Designing a minibinder against an archaeal EVE domain protein

A proline sits in a loop of the target, an EVE domain-containing protein from Archaea, offering its ring as a small nonpolar foothold. Nearby lie isoleucines, and farther along is a helix bearing arginines, a histidine and an aspartate. What should a 94-residue minibinder set against this surface?

Target sequence: MRYFVLNTDKRYVPGAEEAMIKNKKASAYGSRAHQIDRLRENDRIFLYSNERGIIVRGTAKGKFKEKEFTDKFHDVYDEHYMELKNFENISYNPITHEELKNITGITPSQTLIQLPDEKVAEEIWGAFSGRTK

Starting binder: SELEKLLAELEALQEEFNKKAAAQRGKKTFSVSKSFADKFKETASEKLDLAVLKEFLEGLKTGGGYTFEEAFNLTQEFLSDFYDKVLAKLKKEQ

Folding the sequences together gives this model.
């Protein structure tokens, strides 16, 4: 089982994180859009917010898709995205940056990273059940 | 195609790195020289050459120089840039 962390990249694409949550998808934009092309059906994906930590988990559904994304300032980006099934949102009680670093020893520094330790990633995955109430 | 073959090799190297990283999490040291790290960055920028990644992975075995987090971050930076270049080129060939 592969586990990925997608950093929502709020700094460069206004409204992207909200759109990903609203539409239940993992997305990347512009020069980083091809990072989504690494994902395969049934990959497990965490969305990571720089301000909050891990806020979402979901399972990759089908193949990635391409579209144009228009932000709130009317700028247009190439978007690649993966629809997510079993989507769970814990934005009210996130797995914080500090918790993630304590558990994994890493900070998500790229748009998309694969968690190297599957057992640790399974623990993070399972932690959502206690936070989605 | 040659790019699809390169992607398969990259994925195999990433899996090897992930196994090594999981086995070494919590250990105190990795060994990668600064000159090797500089070569690593140059390869990511231009050549689509996995030989430097293979050398980096071998260097991680010898200890010293970098913490686990530093070594992981350097590897993820290389992989991210390499994937971007290969996948962009593959799309242009379609």
């Amino acid at each position: 089982m592969r586990y990925f962390v997608l950093n929502t990249d709020k700094r460069y694409v206004p409204g992207a994180e909200e759109a990903m949550i609203k539409n239940k998808k993992a997305s990347a934009y512009g020069s980083r859009a091809h990072q989504i092309d690494r994902l395969r059906e049934n990959d497990r994906i965490f969305l990571y917010s720089n301000e909050r930590g891990i806020i979402v988990r979901g399972t990759a559904k089908g193949k990635f898709k391409e579209k144009e994304f228009t932000d709130k300032f009317h700028d247009v980006y190439d978007e690649h995205y993966m629809e997510l099934k079993n989507f769970e949102n814990i934005s009210y009680n996130p797995i914080t940056h500090e918790e993630l670093k304590n558990i994994t020893g890493i900070t998500p520094s790229q748009t998309l990273i694969q968690l190297p330790d599957e057992k640790v990633a399974e623990e993070i995955w399972g932690a959502f059940s206690g936070r989605t109430k | 195609s040659e790019l699809e073959k390169l992607l398969a090799e990259l994925e195999a190297l990433q899996e090897e790195f992930n196994k090594k990283a999981a086995a070494q999490r919590g250990k105190k040291t990795f060994s990668v020289s600064k000159s090797f790290a500089d070569k690593f960055k140059e390869t990511a920028s231009e050549k689509l050459d996995l030989a430097v990644l293979k050398e980096f992975l071998e260097g991680l075995k010898t200890g010293g120089g970098y913490t686990f987090e530093e070594a992981f971050n350097l590897t993820q930076e290389f992989l991210s840039d390499f994937y971007d270049k290969v996948l962009a080129k593959l799309k242009k060939e379609q």

All structures and changes in binding described here are computed, and none is measured. The binder starts with helix 4 lying along the site, while helix 1 and the following loop reach the target's P116 and D117. Each variant mutates the reference, meaning the best design so far, and is compared with it.

1. S80, on binder helix 4, makes a backbone hydrogen bond with the target's Q35 and rests against its Q110. Would S80D make the binder better? Prediction: probably not; it looks far worse. No reliable bound arrangement emerges. Target arginines are close by, which ought to suit an aspartate, so the contacts leave this result unexplained.

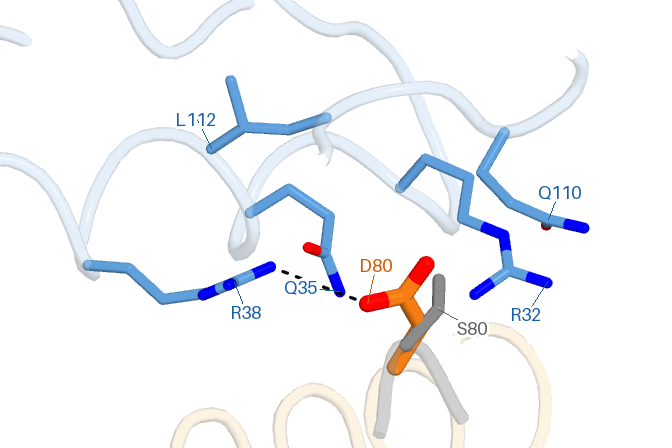
S80D near target R32, Q35, R38 and Q110, with the old side chain gray, the new one orange and target residues blue. Only one of the repeated predictions is pictured each time, with dashes for its possible hydrogen bonds; some don't hold up in repeat predictions, and the text doesn't count them.

2. D84, a turn further along, forms a salt bridge with the target's R32 and both touches and hydrogen-bonds to its Q35. Does binding rise after D84Q? Prediction: no, it falls steeply. The complex becomes uncertain. Glutamine can still hydrogen-bond, but it is longer and neutral, so it probably cannot replace the pairing with arginine.

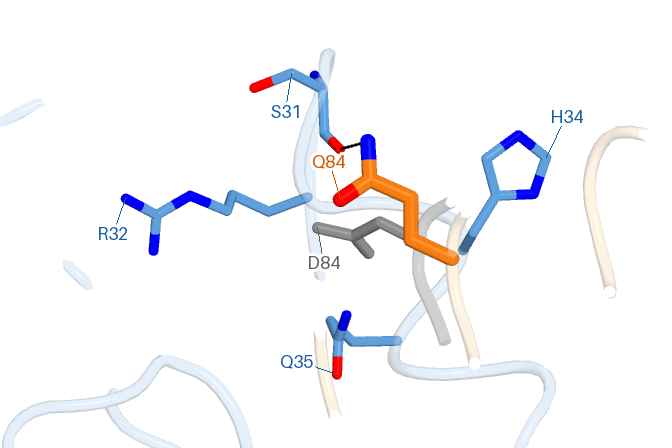
D84Q beside target R32, H34 and Q35.

3. On helix 1, A21 touches the target's P116 and A22 its D117, while D84 on helix 4 holds target R32 and Q35. What happens to binding with A21R/A22K/D84N? Prediction: it gets much weaker. The binder finds no convincing placement. Long cationic side chains might crowd the proline loop, and asparagine gives up a salt bridge, but this variant cannot apportion the blame.

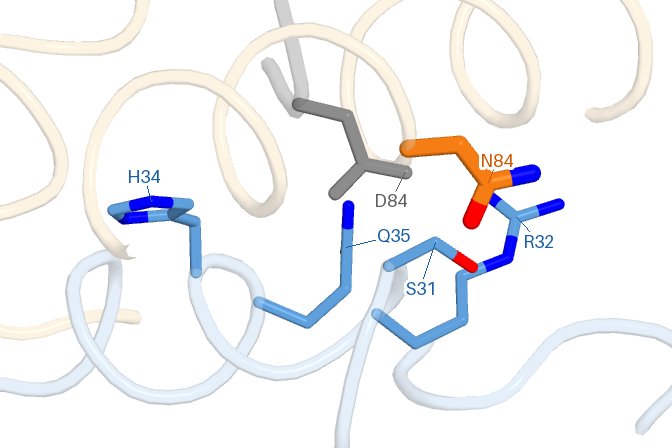
D84N near target R32, H34 and Q35, with the variant laid onto the earlier design's pose.

4. Take D84 by itself, still paired with the target's R32 and Q35. Would the D84N variant bind more weakly than the reference, or more strongly? Prediction: far more weakly, most likely. Again the docking is unresolved. Asparagine keeps nearly the shape of aspartate, so both amide substitutions point to a need for negative charge. This mutation alone could account for the previous result, leaving A21R and A22K unjudged.

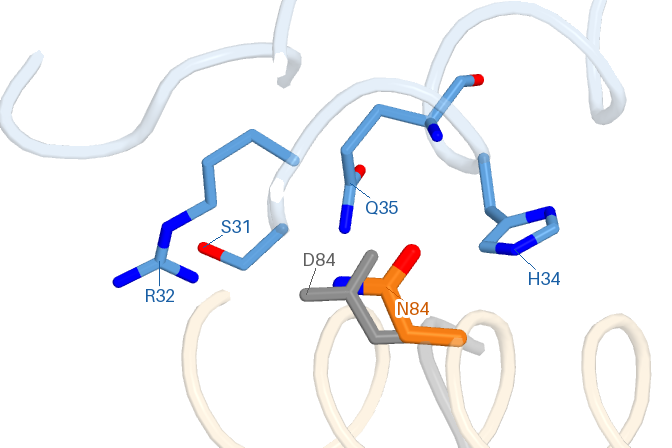
D84N beside target S31, R32, H34 and Q35.

5. Y83, on helix 4, lies against the target's R38. True or false: would Y83H favor binding? Prediction: false; it would strongly disfavor it. No dependable complex forms in the model. Tyrosine offers arginine a broad aromatic face, which the smaller, more polar histidine probably supplies less well.

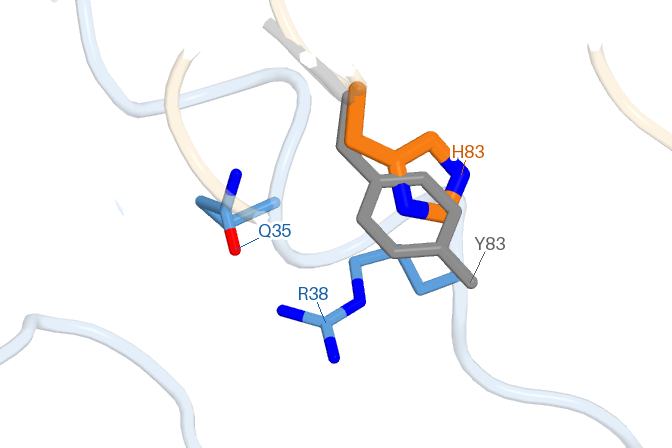
Y83H next to target Q35 and R38.

6. E69, early in helix 4, makes a salt bridge with the target's K101 and a hydrogen bond with its T107. Is E69W bad news for binding? Prediction: yes, very bad news. The binder's position is left in doubt. Tryptophan removes the carboxylate serving both partners and may be too bulky beside this target loop.

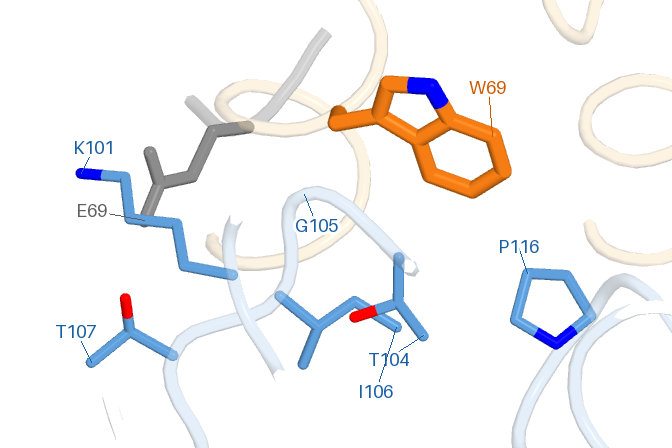
E69W among target K101, I106 and T107.

7. L87, late in helix 4, rests on the target's H34 and D37. Would L87K make the binder better? Prediction: probably, yes. Lysine keeps both contacts and adds a salt bridge to D37; elsewhere, binder E69 now touches target I106. The lysine's carbon chain seems to do leucine's job while its charged tip answers the aspartate. L87K enters the reference.

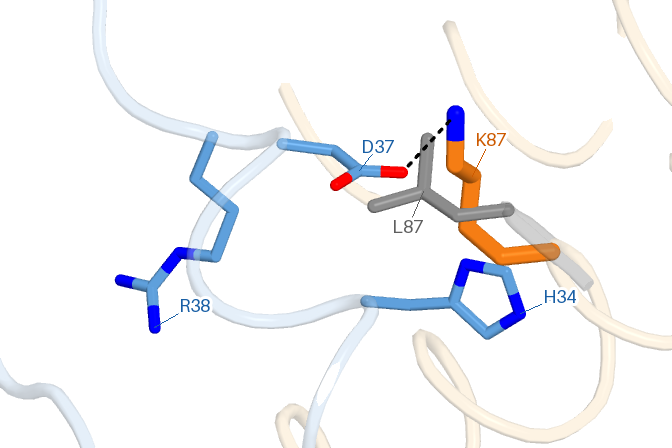
L87K beside target H34, D37 and R38.

8. F72, on helix 4, nestles against the target's I106 and P116. Does binding rise after F72R? Prediction: no, it drops sharply. There is no trustworthy bound structure to inspect. The likely cost is replacing a well-fitted ring with a charge that these nonpolar partners cannot satisfy.

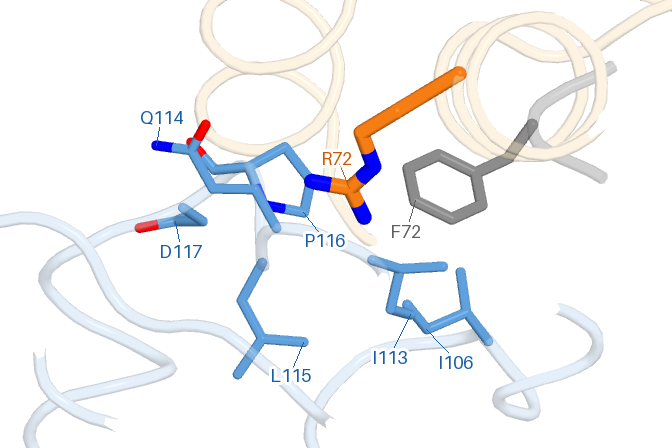
F72R near target I106, I113 and P116, with the variant laid onto the earlier design's pose.

9. The binder's loop residue R25 pairs with target D117. On helix 4, N73 touches and hydrogen-bonds to target S109, and K87 meets target H34 and D37. What happens with R25L/N73E/K87E? Prediction: binding weakens greatly. No clear docking survives. The mutations remove the positive partners of D117 and D37 and put an acid beside the latter, all plausible costs, though none is isolated.

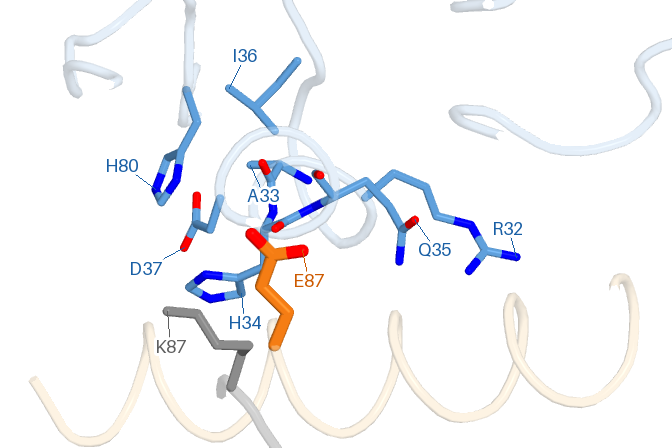
K87E near target H34, Q35 and D37, with the variant laid onto the earlier design's pose.

10. L10, on helix 1, has no steady contact with the target. Would the L10E variant bind more weakly than the reference, or more strongly? Prediction: more strongly, most likely. Glutamate forms a salt bridge with target R38, and binder L79 gains a backbone hydrogen bond to the same arginine. An idle position apparently becomes a useful charge partner, so L10E is kept.

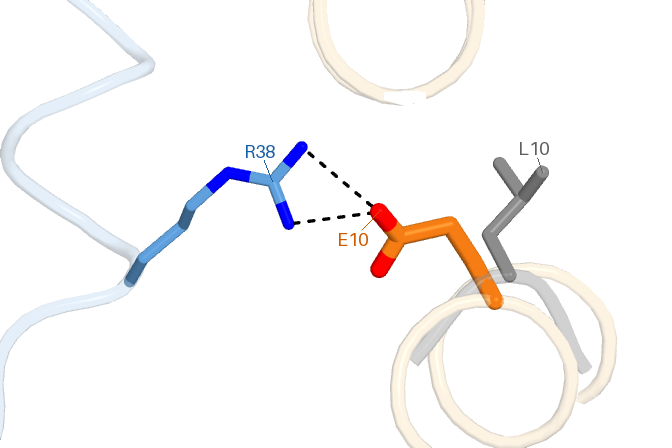
L10E facing target R38.

11. K87 lies against the target's H34 and D37, forming a salt bridge with the latter. True or false: would K87G favor binding? Prediction: false; it would disfavor it heavily. Glycine only grazes H34. Binder E11 gains a salt bridge to target R2, and binder S80 gains hydrogen bonds to target R32 and Q35. However, the binder's L79, D81 and D84 lose contacts with target R38, R32 and Q35, respectively. Losing the lysine seems to shift the interface, and glycine may also loosen the helix.

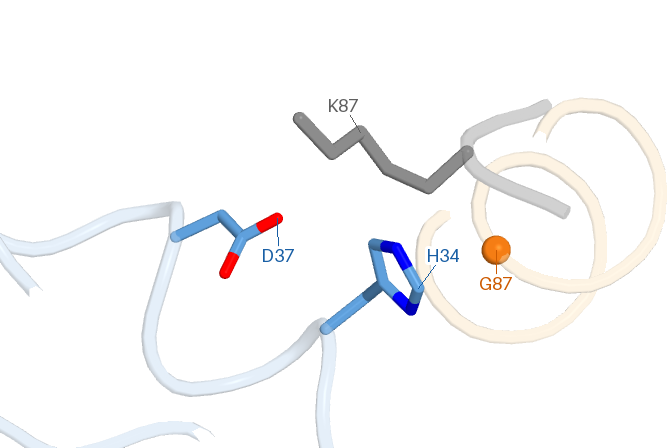
K87G beside target H34 and D37.

12. S80 makes its backbone hydrogen bond with the target's Q35 in a reference that now carries L10E/L87K. Is S80D bad news for binding here? Prediction: no, it is good news. Aspartate rests on Q35 and forms a salt bridge with target R38. Binder A22 gains contact with target P116 and binder N73 with target Q110, while binder Q76 leaves target I113. Why the reversal from the first variant? Perhaps the intervening mutations seat the helix so that the aspartate can reach R38. S80D is carried forward.

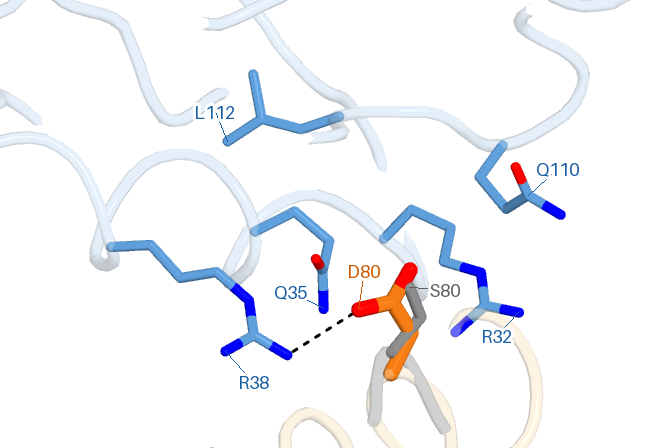
S80D among target R32, Q35, R38 and Q110.

13. L79, on helix 4, now just brushes the target's R38. Would L79F make the binder better? Prediction: probably not; it looks far worse. The model cannot settle on a complex. So light a contact explains little, though the larger ring might crowd R38 or disturb the binder's own packing.

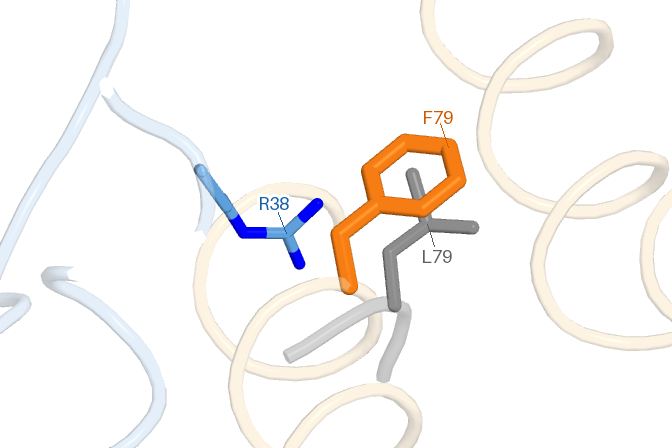
L79F near target R38, with the variant laid onto the earlier design's pose.

14. L6 on helix 1 and V52 on helix 3 make no lasting target contact. E69 pairs with target K101, touches target T107 and hydrogen-bonds to its side chain and backbone. Does binding rise after L6M/V52K/E69D? Prediction: yes, it rises. M6 and K52 stay clear of the target, while D69 keeps the glutamate's contacts and also touches target I106. The shorter acid may fit more snugly, but this variant alone cannot assign credit. All three mutations join the reference.

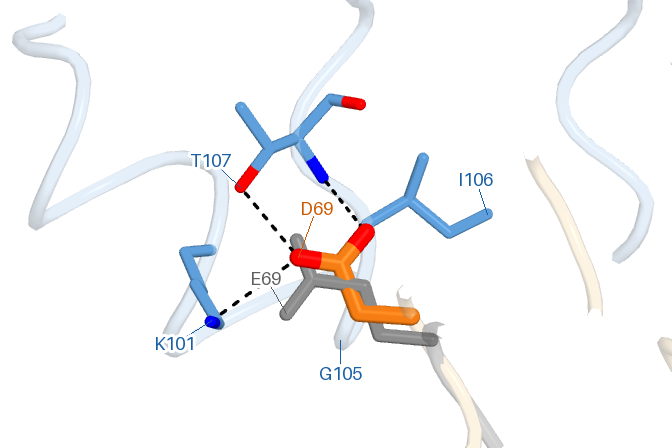
E69D beside target K101, I106 and T107.

15. K87 still touches the target's H34 and pairs with its D37. What happens if we go back with K87L? Prediction: binding gets much weaker. Leucine retains H34 but loses D37, and binder D84 no longer rests on target Q35. Together with the glycine result, this suggests that bulk alone falls short and the positive tip matters.

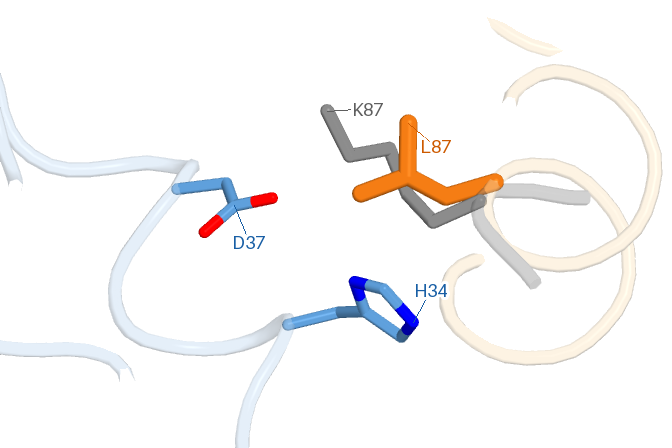
K87L next to target H34 and D37.

16. E10 holds the target's R38 in a salt bridge. Would the E10W variant bind more weakly than the reference, or more strongly? Prediction: more weakly, most likely. Tryptophan lies against R38, but the salt bridge is gone. Since glutamate also outperforms leucine here, charge appears more useful than nonpolar surface.

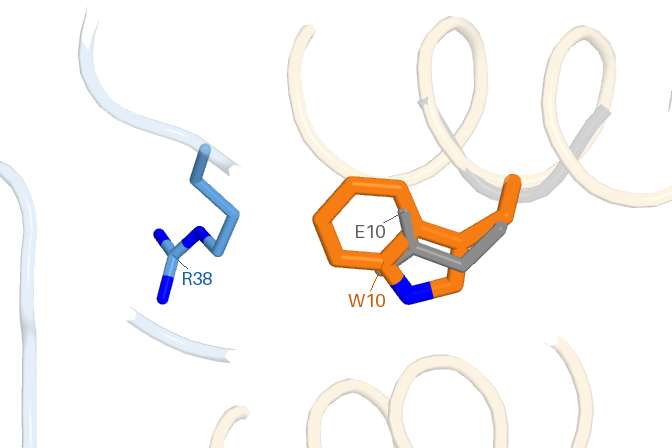
E10W facing target R38.

17. D80 touches the target's Q35 and pairs with its R38. True or false: would D80L favor binding? Prediction: false; it would disfavor it severely. No credible bound arrangement remains. Leucine probably loses twice, removing the charge partner and pushing a greasy side chain among polar groups.

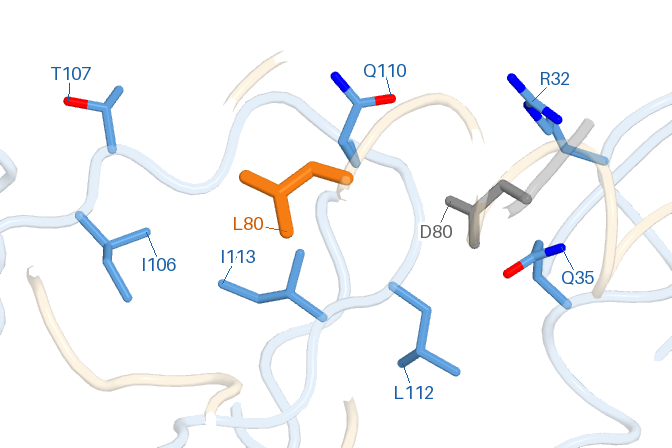
D80L near target R32, Q35 and Q110, with the variant laid onto the earlier design's pose.

18. D69 pairs with the target's K101, touches its I106 and T107, and hydrogen-bonds to T107. Is D69E bad news for binding? Prediction: yes, very bad news. Glutamate makes the same contacts, so they do not explain the drop; its extra flexibility may be costly. With M6 and K52 unchanged, this reversal does show that the predicted advantage depends on aspartate in this background.

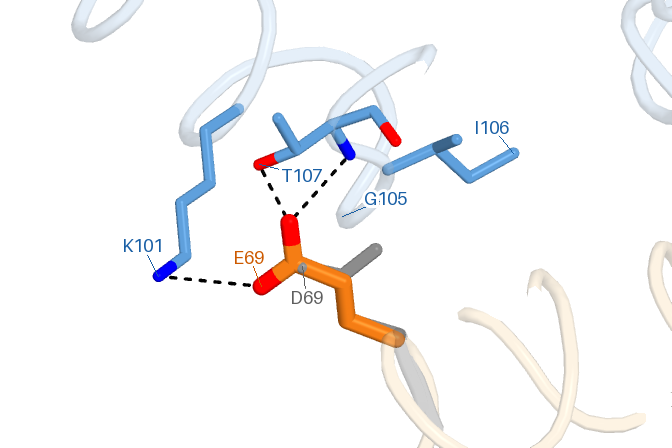
D69E among target K101, I106 and T107.

19. A88, late in helix 4, only skims the target's H34. Would A88E make the binder better? Prediction: probably not; it looks about the same. Glutamate gains a hydrogen bond to H34, but at this edge of the interface the bond may merely replace one with water. The reference keeps A88.

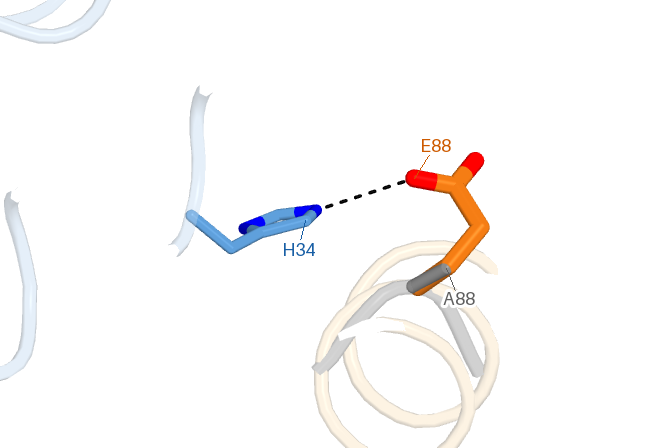
A88E beside target H34.

The best design overall carries L6M/L10E/V52K/E69D/S80D/L87K. It is predicted to bind far better than the starting binder, with a confidently modelled interface.

Final binder: SELEKMLAEEEALQEEFNKKAAAQRGKKTFSVSKSFADKFKETASEKLDLAKLKEFLEGLKTGGGYTFDEAFNLTQEFLDDFYDKVKAKLKKEQ

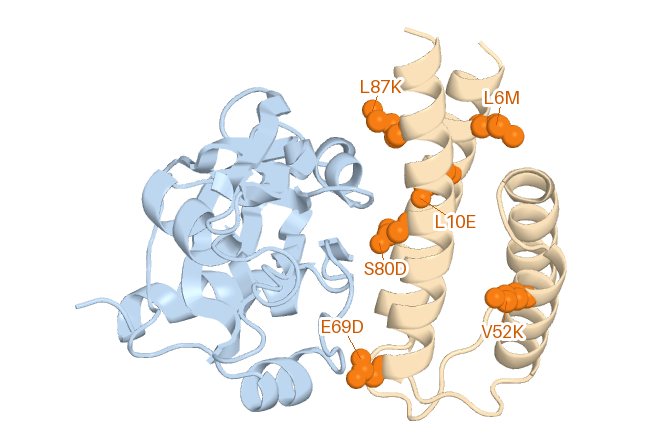
The whole final complex, with the target pale blue, the binder pale orange and side chains that differ from the start as orange spheres.

So what does this target want? The predictions favor matched charges along helix 4, supported by helix 1. Binder D84 supplies an acid for target R32, binder E10 and D80 supply acids for target R38, and binder K87 gives target D37 a long, positive partner. The benefit of D80 appears only once E10 and K87 are present. At target K101 and T107, the short acid of binder D69 is preferred to glutamate.

The predictions also favor keeping the binder's aromatic rings: F72 against target I106, I113 and P116, and Y83 against target H34 and R38. Binder N18, R25, N73, D81 and K91 add polar contacts, though none is tested alone.

The changes to avoid, by these predictions, are neutralizing the key acids, replacing K87 with leucine or glycine, putting arginine at 72 or histidine at 83, and adding a bulky ring at 69 or 79. An extra hydrogen bond at the rim, as at binder position 88, need not bring any predicted gain.